An arginine, followed directly by a histidine and a lysine, stood out in this helical site on ribosomal RNA small subunit methyltransferase G from an unclassified Helicobacter. Nearby lay a stretch of leucines and isoleucines, and facing both was a 70-residue minibinder. All the structures and outcomes here were computed from models of the interface, not measured.

Target: MKLLSYIKLLLEWNKTHNLSGNLSLDDLKKQVLASIYPRHKLAPFKTCVDIGSGAGLPAVPLAITFPKSKFYLVEPRLKRVSFLNYIKLKLGLDNVSIFQKRIEECEFKDIDLITSRAVGSLELILELSKDIASKDTNYLLYKSKDYEVKDLKASFAIKKCDFTYVYFNKSARRMDV

Starting binder: NNPSDRAFVRELRKQSADEIRELLATGKPTPEQRATLERQLKILEEDPDISLEDIMKIGAYMGEVYISVQ

Co-folded model of the target and the binder:
Amino acid sequence: MKLLSYIKLLLEWNKTHNLSGNLSLDDLKKQVLASIYPRHKLAPFKTCVDIGSGAGLPAVPLAITFPKSKFYLVEPRLKRVSFLNYIKLKLGLDNVSIFQKRIEECEFKDIDLITSRAVGSLELILELSKDIASKDTNYLLYKSKDYEVKDLKASFAIKKCDFTYVYFNKSARRMDV
Amino acid sequence: NNPSDRAFVRELRKQSADEIRELLATGKPTPEQRATLERQLKILEEDPDISLEDIMKIGAYMGEVYISVQ
């Protein structure tokens, strides 16, 4: 039920505020389905940081899917943070905390999962998150359809739902040559 | 209850069923796991009254099996 409610709230927000263009209801449903697609392929996690949460994709659908895990949504833009807080309140998402900050300003510790969609390169994401990740931290990245995984021992790299889903442990980086 | 909500549930059912088929095709699930996944697949494809909550519960088990065979 909360997934359907989120889609409806996102549709109304887009109509009122022209966020992400005028996406149809079908487009938003596809984006929510794409957000949760990898949900069954993830190792258990207690904490997740989502970098650049925007209007809540993928983090809000994931938080609804994992109600026992804590989600920290990091978004610097006030208008988007306001919408995320409205969603949290309206849907009763007690497992979500929203931070109006850039990720490098955050002081999280020992995060189990780091998610990101449409935030820079893999290298940038790793650099921005270096102080919040441990050796046991996993990354779930929503990359472009044409993204090619190189020099990374990913647990999976799956092309589905118009994304390349890249899931890897922080320690899975290629060793020095 | 509306046609858009039913369409969303239908697509989620299909996504979950496809994932179960992919997992079964690996041949890695144990006989007990395979039997359970096959029952769940039938429910996803044939139960006209399946709820979103039931789809998510099926997915949780499938996820447990997926992790166990990696």

At the start, binder helix 1 placed Phe8 among target Leu3, Leu4, Ile7, Lys29, Val32 and Leu33. Binder helix 3 met target His40, Lys41 and Thr65. Each mutant carried one edit to the best design so far.

With Gln15Leu in binder helix 1, binding was predicted to strengthen. The glutamine had rested against target Tyr37 and hydrogen-bonded to Arg39, whereas leucine kept Tyr37 and reached Cys161. Binder Ser16 also lost its hydrogen bond to target Arg39, while binder Met56 gained contact with that arginine. A nonpolar side chain probably suited the space between an aromatic ring and a cysteine, and the edit was kept.

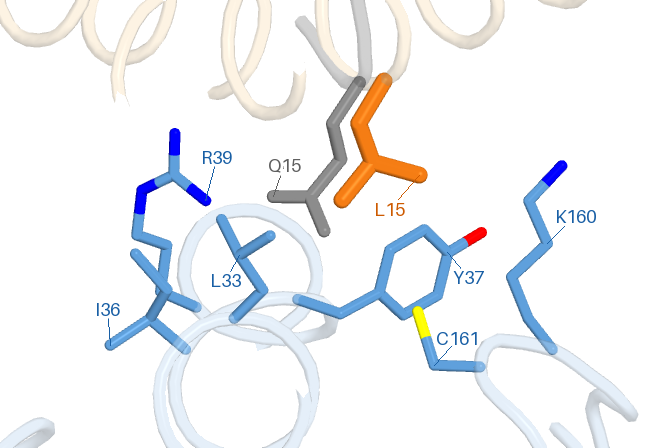
Gln15Leu, with the old side chain in gray, the new one in orange and target residues, including Tyr37, Arg39 and Cys161, in blue. These views use one predicted model apiece and draw its polar contacts as dashes; the description keeps to bonds found in a majority of the models.

Predicted affinity for Leu12Ile, a turn earlier in helix 1, declined from the best design so far. Leucine had packed against target Leu33, but isoleucine only grazed Leu33 and Ile36. Binder Phe8 and Glu11 lost their hold on that target leucine too, which apparently outweighed new polar contacts with target Arg39. The edit was dropped.

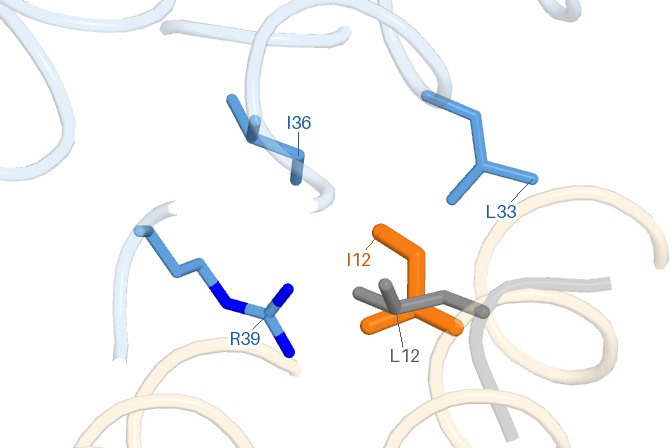
Leu12Ile beside target Leu33, Ile36 and Arg39.

Met56Ile, in binder helix 3, badly hurt modelled binding. Methionine had lain against target Arg39 and Thr65, and the mutant could not be placed reliably on the target. Branching close to the backbone may have fitted poorly where a flexible chain had been, but there were no new contacts to check this against.

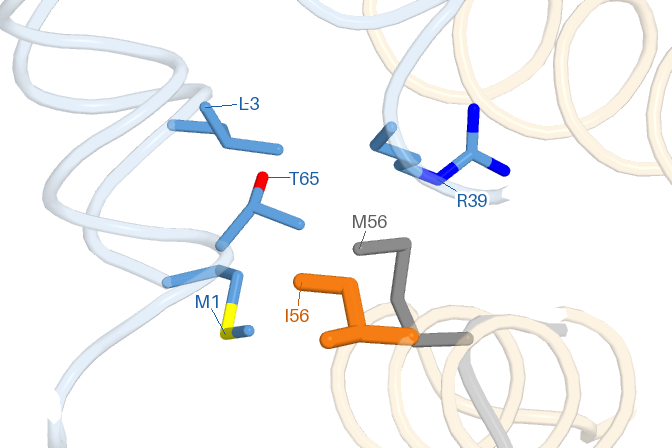
Met56Ile with target Met1, Leu3, Arg39 and Thr65.

The Tyr66Leu mutant was predicted to bind far less tightly than the best design so far. The tyrosine, late in binder helix 3, had leaned on target Lys41, and with leucine no convincing complex emerged. An aromatic ring offers a lysine a broad face to lie along, which leucine perhaps could not replace.

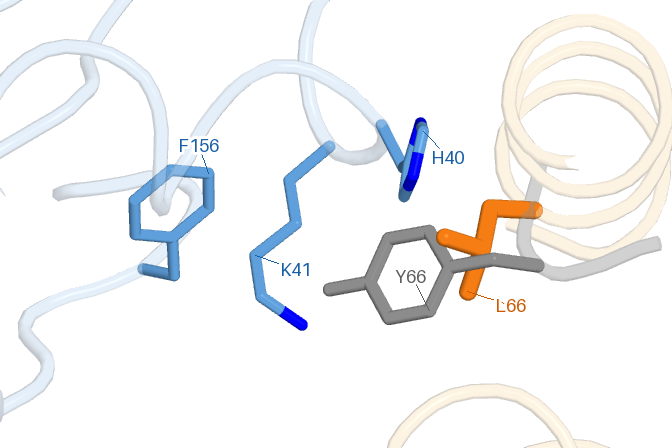
Tyr66Leu near target His40, Lys41 and Phe156.

When Glu19Leu was applied to helix 1, the computed interaction weakened sharply. The glutamate had packed against target Tyr37, and the mutant had no dependable binding position. With target His40 and Lys41 close by, this spot may have been too polar for leucine.

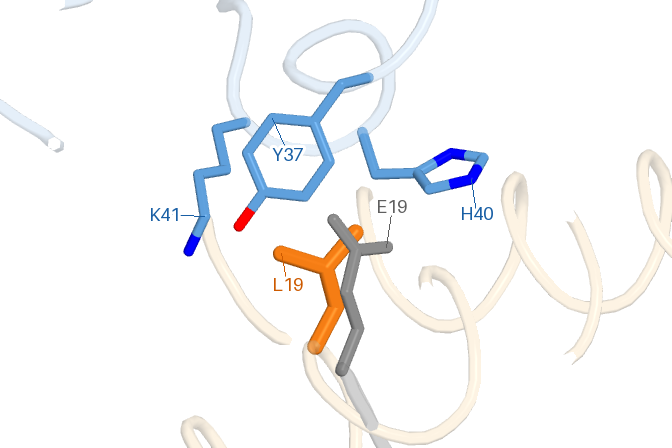
Glu19Leu with target Tyr37, His40 and Lys41.

For Glu22Asp, further along helix 1, expected affinity showed no real departure from the best design so far. Glutamate had only brushed target Lys160, and the shorter aspartate made no lasting contact, so there was seemingly little to lose. Binder Leu15 also slipped off target Tyr37. Glu22 stayed in the binder.

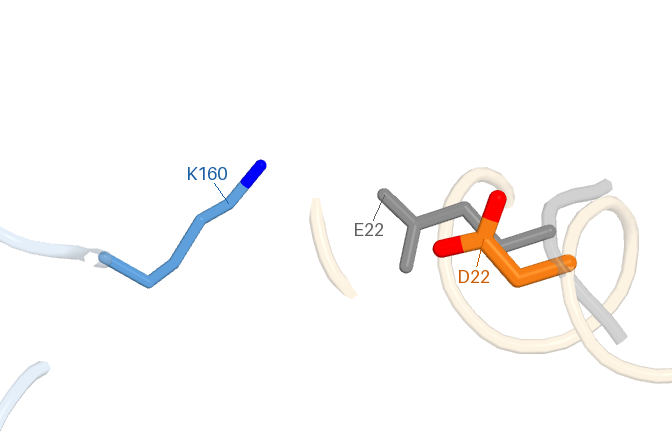
Glu22Asp and target Lys160.

Met56Phe hurt predicted binding. The ring settled against target Leu3 and Ile36, giving up methionine's contacts with Arg39 and Thr65. Finding hydrophobic partners was evidently not enough, perhaps because this helix 3 position was more useful when it engaged the target arginine.

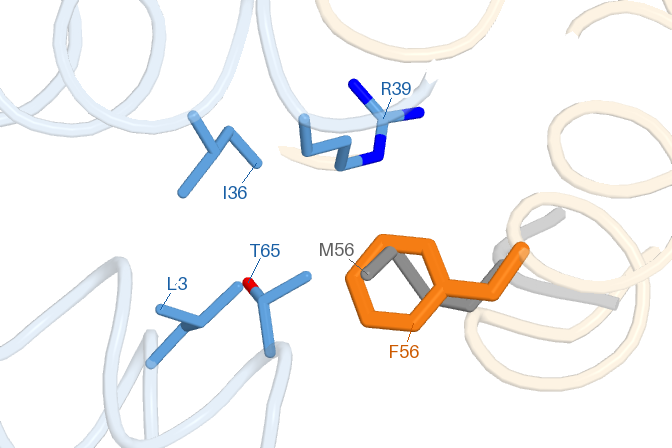
Met56Phe among target Leu3, Ile36, Arg39 and Thr65.

The Asp5Glu mutant bound less tightly in the model than the best design so far. Near the start of helix 1, aspartate had touched target Leu4 and formed a salt bridge with target Lys8. Glutamate kept the packing but lost the bridge. Since the charge was the same, the extra methylene probably put the carboxylate in a less useful place.

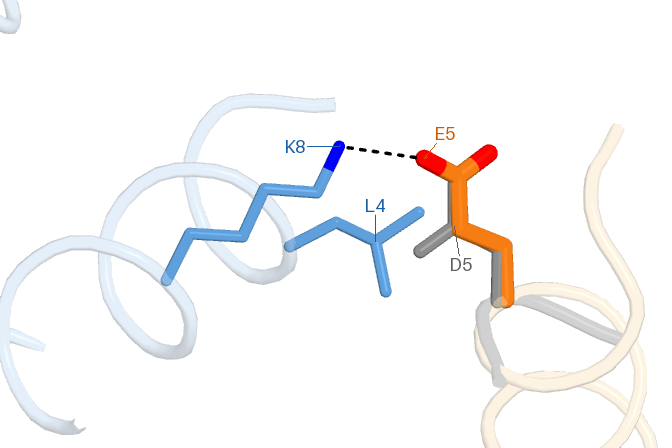
Asp5Glu next to target Leu4 and Lys8.

With Met56Glu, the hold on the target was predicted to strengthen. Methionine's packing on target Arg39 and Thr65 gave way to a salt bridge with Arg39 and a hydrogen bond to His40. Binder Glu19 also paired with target Lys41, and binder Phe8 and Leu15 picked up target Leu3 and Leu33, respectively. Matching the basic patch with an acid seemed to outweigh losing the bridge from binder Asp5 to target Lys8 and the backbone hydrogen bond from binder Gly59 to target His40. This edit was carried forward alongside Gln15Leu.

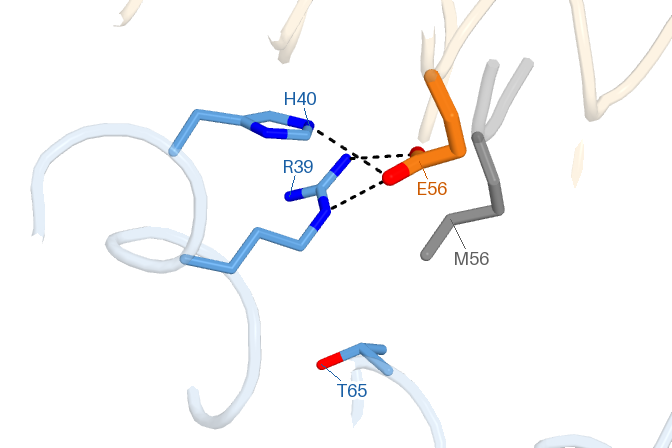
Met56Glu with target Arg39, His40 and Thr65.

Gly59Ala, about a turn further along helix 3, brought a decline in computed affinity. Glycine had been in faint contact with target His40, and alanine just skimmed both His40 and Arg39, while binder Asp5 regained its salt bridge. The methyl group might have crowded the patch engaged by binder Glu56, though the contacts did not clearly explain the loss.

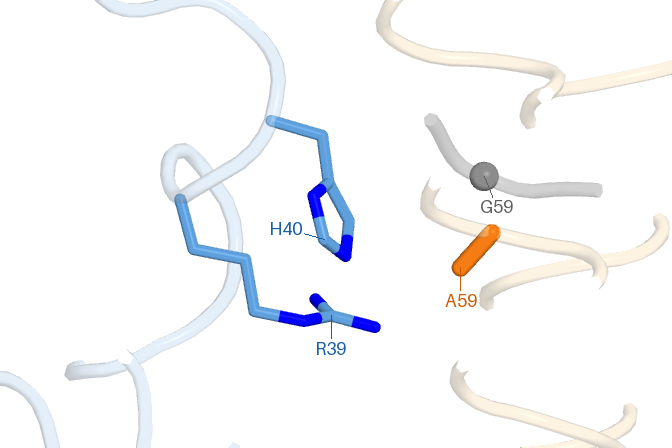
Gly59Ala facing target Arg39 and His40.

Leu12Ile was evaluated again, now on the binder carrying Glu56, and it helped predicted binding. Both side chains packed against target Leu33 this time, and the only other change was that binder Leu52 left target Met1, so the contacts gave no obvious reason for the gain. The two backgrounds differed only at binder position 56, which suggested that the way helix 3 sat influenced what fitted on helix 1. The edit was kept.

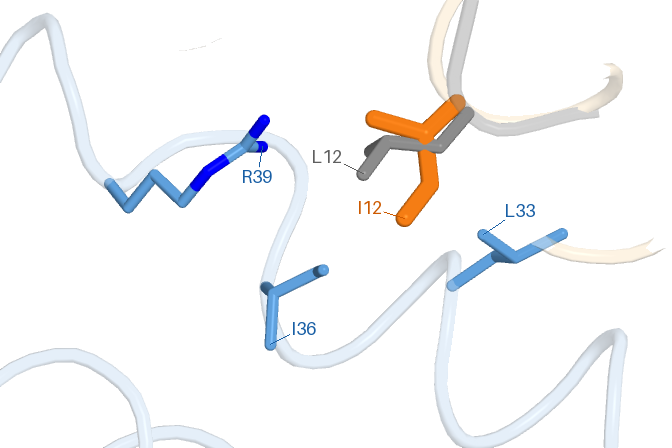
Leu12Ile shown with target Leu33, Ile36 and Arg39.

The Asp5Gln mutant was expected to bind less tightly than the best design so far. Glutamine retained aspartate's contact with target Leu4 and added Met1. The aspartate had no steady salt bridge in this background, so a broken bridge could not explain the result. Together with Asp5Glu, it hinted that a short acid suited the start of this helix.

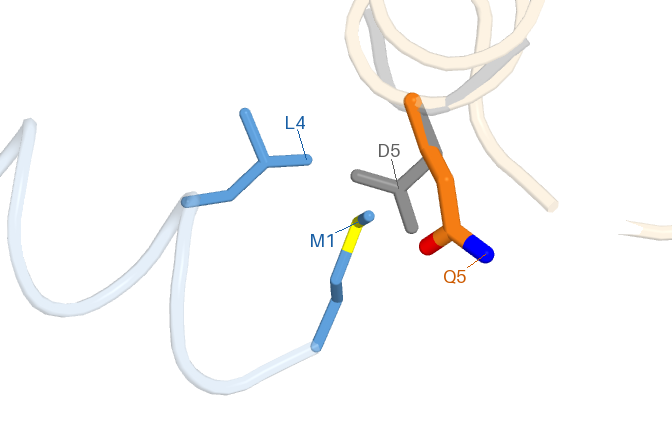
Asp5Gln beside target Met1 and Leu4.

When Glu56Leu was applied, modelled binding weakened greatly. Leucine could supply neither the salt bridge to target Arg39 nor the side-chain hydrogen bond to His40, and no trustworthy arrangement of the complex was found. Like isoleucine and phenylalanine, it was presumably a poor partner for this polar patch.

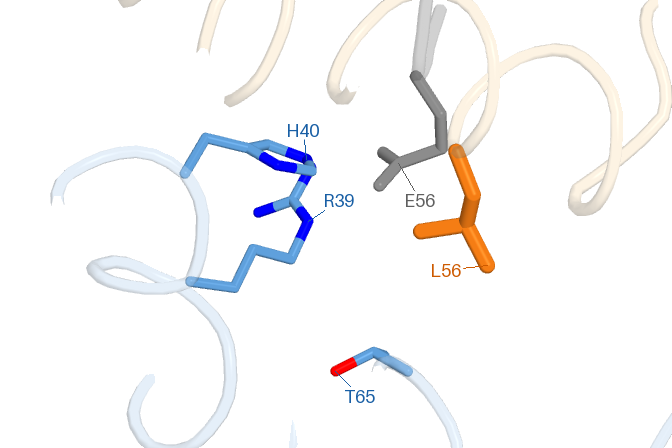
Glu56Leu near target Arg39, His40 and Thr65.

Predicted affinity for Ser4Thr was about level with the best design so far. Both residues, at the beginning of helix 1, made only glancing contact with target Leu4 and Lys29. The added methyl apparently found nothing useful to do, and serine was retained.

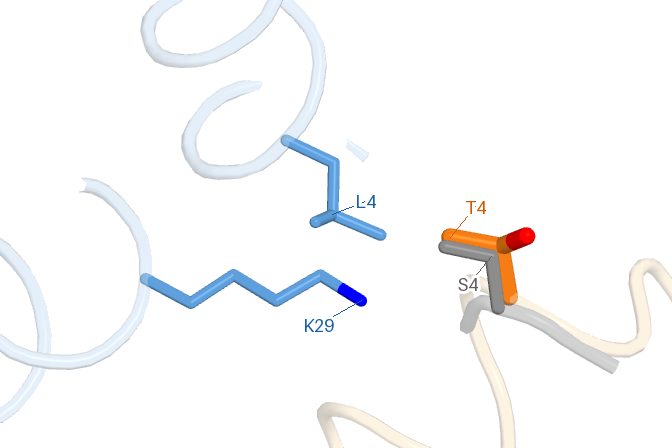
Ser4Thr with target Leu4 and Lys29.

Ile55Val, in helix 3, neither helped nor hurt computed binding. Neither side chain stayed in touch with the target. Elsewhere, binder Leu15 traded target Cys161 for Tyr37 and binder Ile12 lost target Leu33, with no clear net effect. The edit was not adopted.

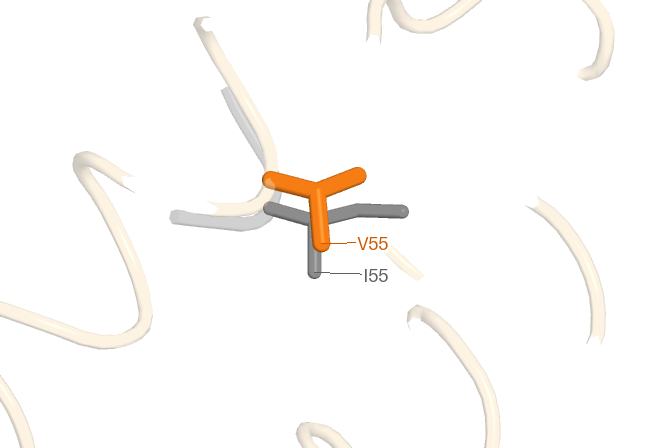
Ile55Val, with no target residue close enough to be drawn.

The best design overall combined Leu12Ile, Gln15Leu and Met56Glu. It was predicted to bind far better than the starting binder, with a confidently modelled interface.

Final binder: NNPSDRAFVREIRKLSADEIRELLATGKPTPEQRATLERQLKILEEDPDISLEDIEKIGAYMGEVYISVQ

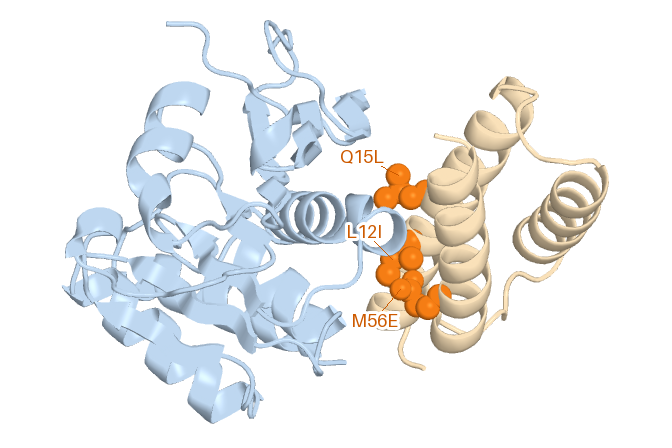
The final complex, with the target in pale blue, the binder in pale orange and the side chains changed by Leu12Ile, Gln15Leu and Met56Glu as orange spheres.

For this target, the predictions favored a nonpolar face on binder helix 1. Phe8, which was never varied, sat among target Met1, Leu3, Leu4, Ile7, Lys29 and Leu33. Binder position 15 preferred leucine to glutamine, ending up against target Leu33 and Cys161. Isoleucine beat leucine at binder position 12, also against target Leu33, but only once the binder had Glu56.

Opposite the target's basic residues, the predictions favored acids, most clearly binder Glu56 against target Arg39 and His40, and binder Glu19 against target Tyr37 and Lys41. Binder Asp18 and Glu22 both bridged to target Lys160 in the final model, although shortening Glu22 had earlier made little difference. The models also preferred keeping binder Tyr66 against target Lys41 and Phe156, glycine at binder position 59 and aspartate at position 5. The changes to avoid were alanine at 59, longer side chains at 5, phenylalanine at 56 and, above all, isoleucine or leucine at 56 and leucine at 19 or 66.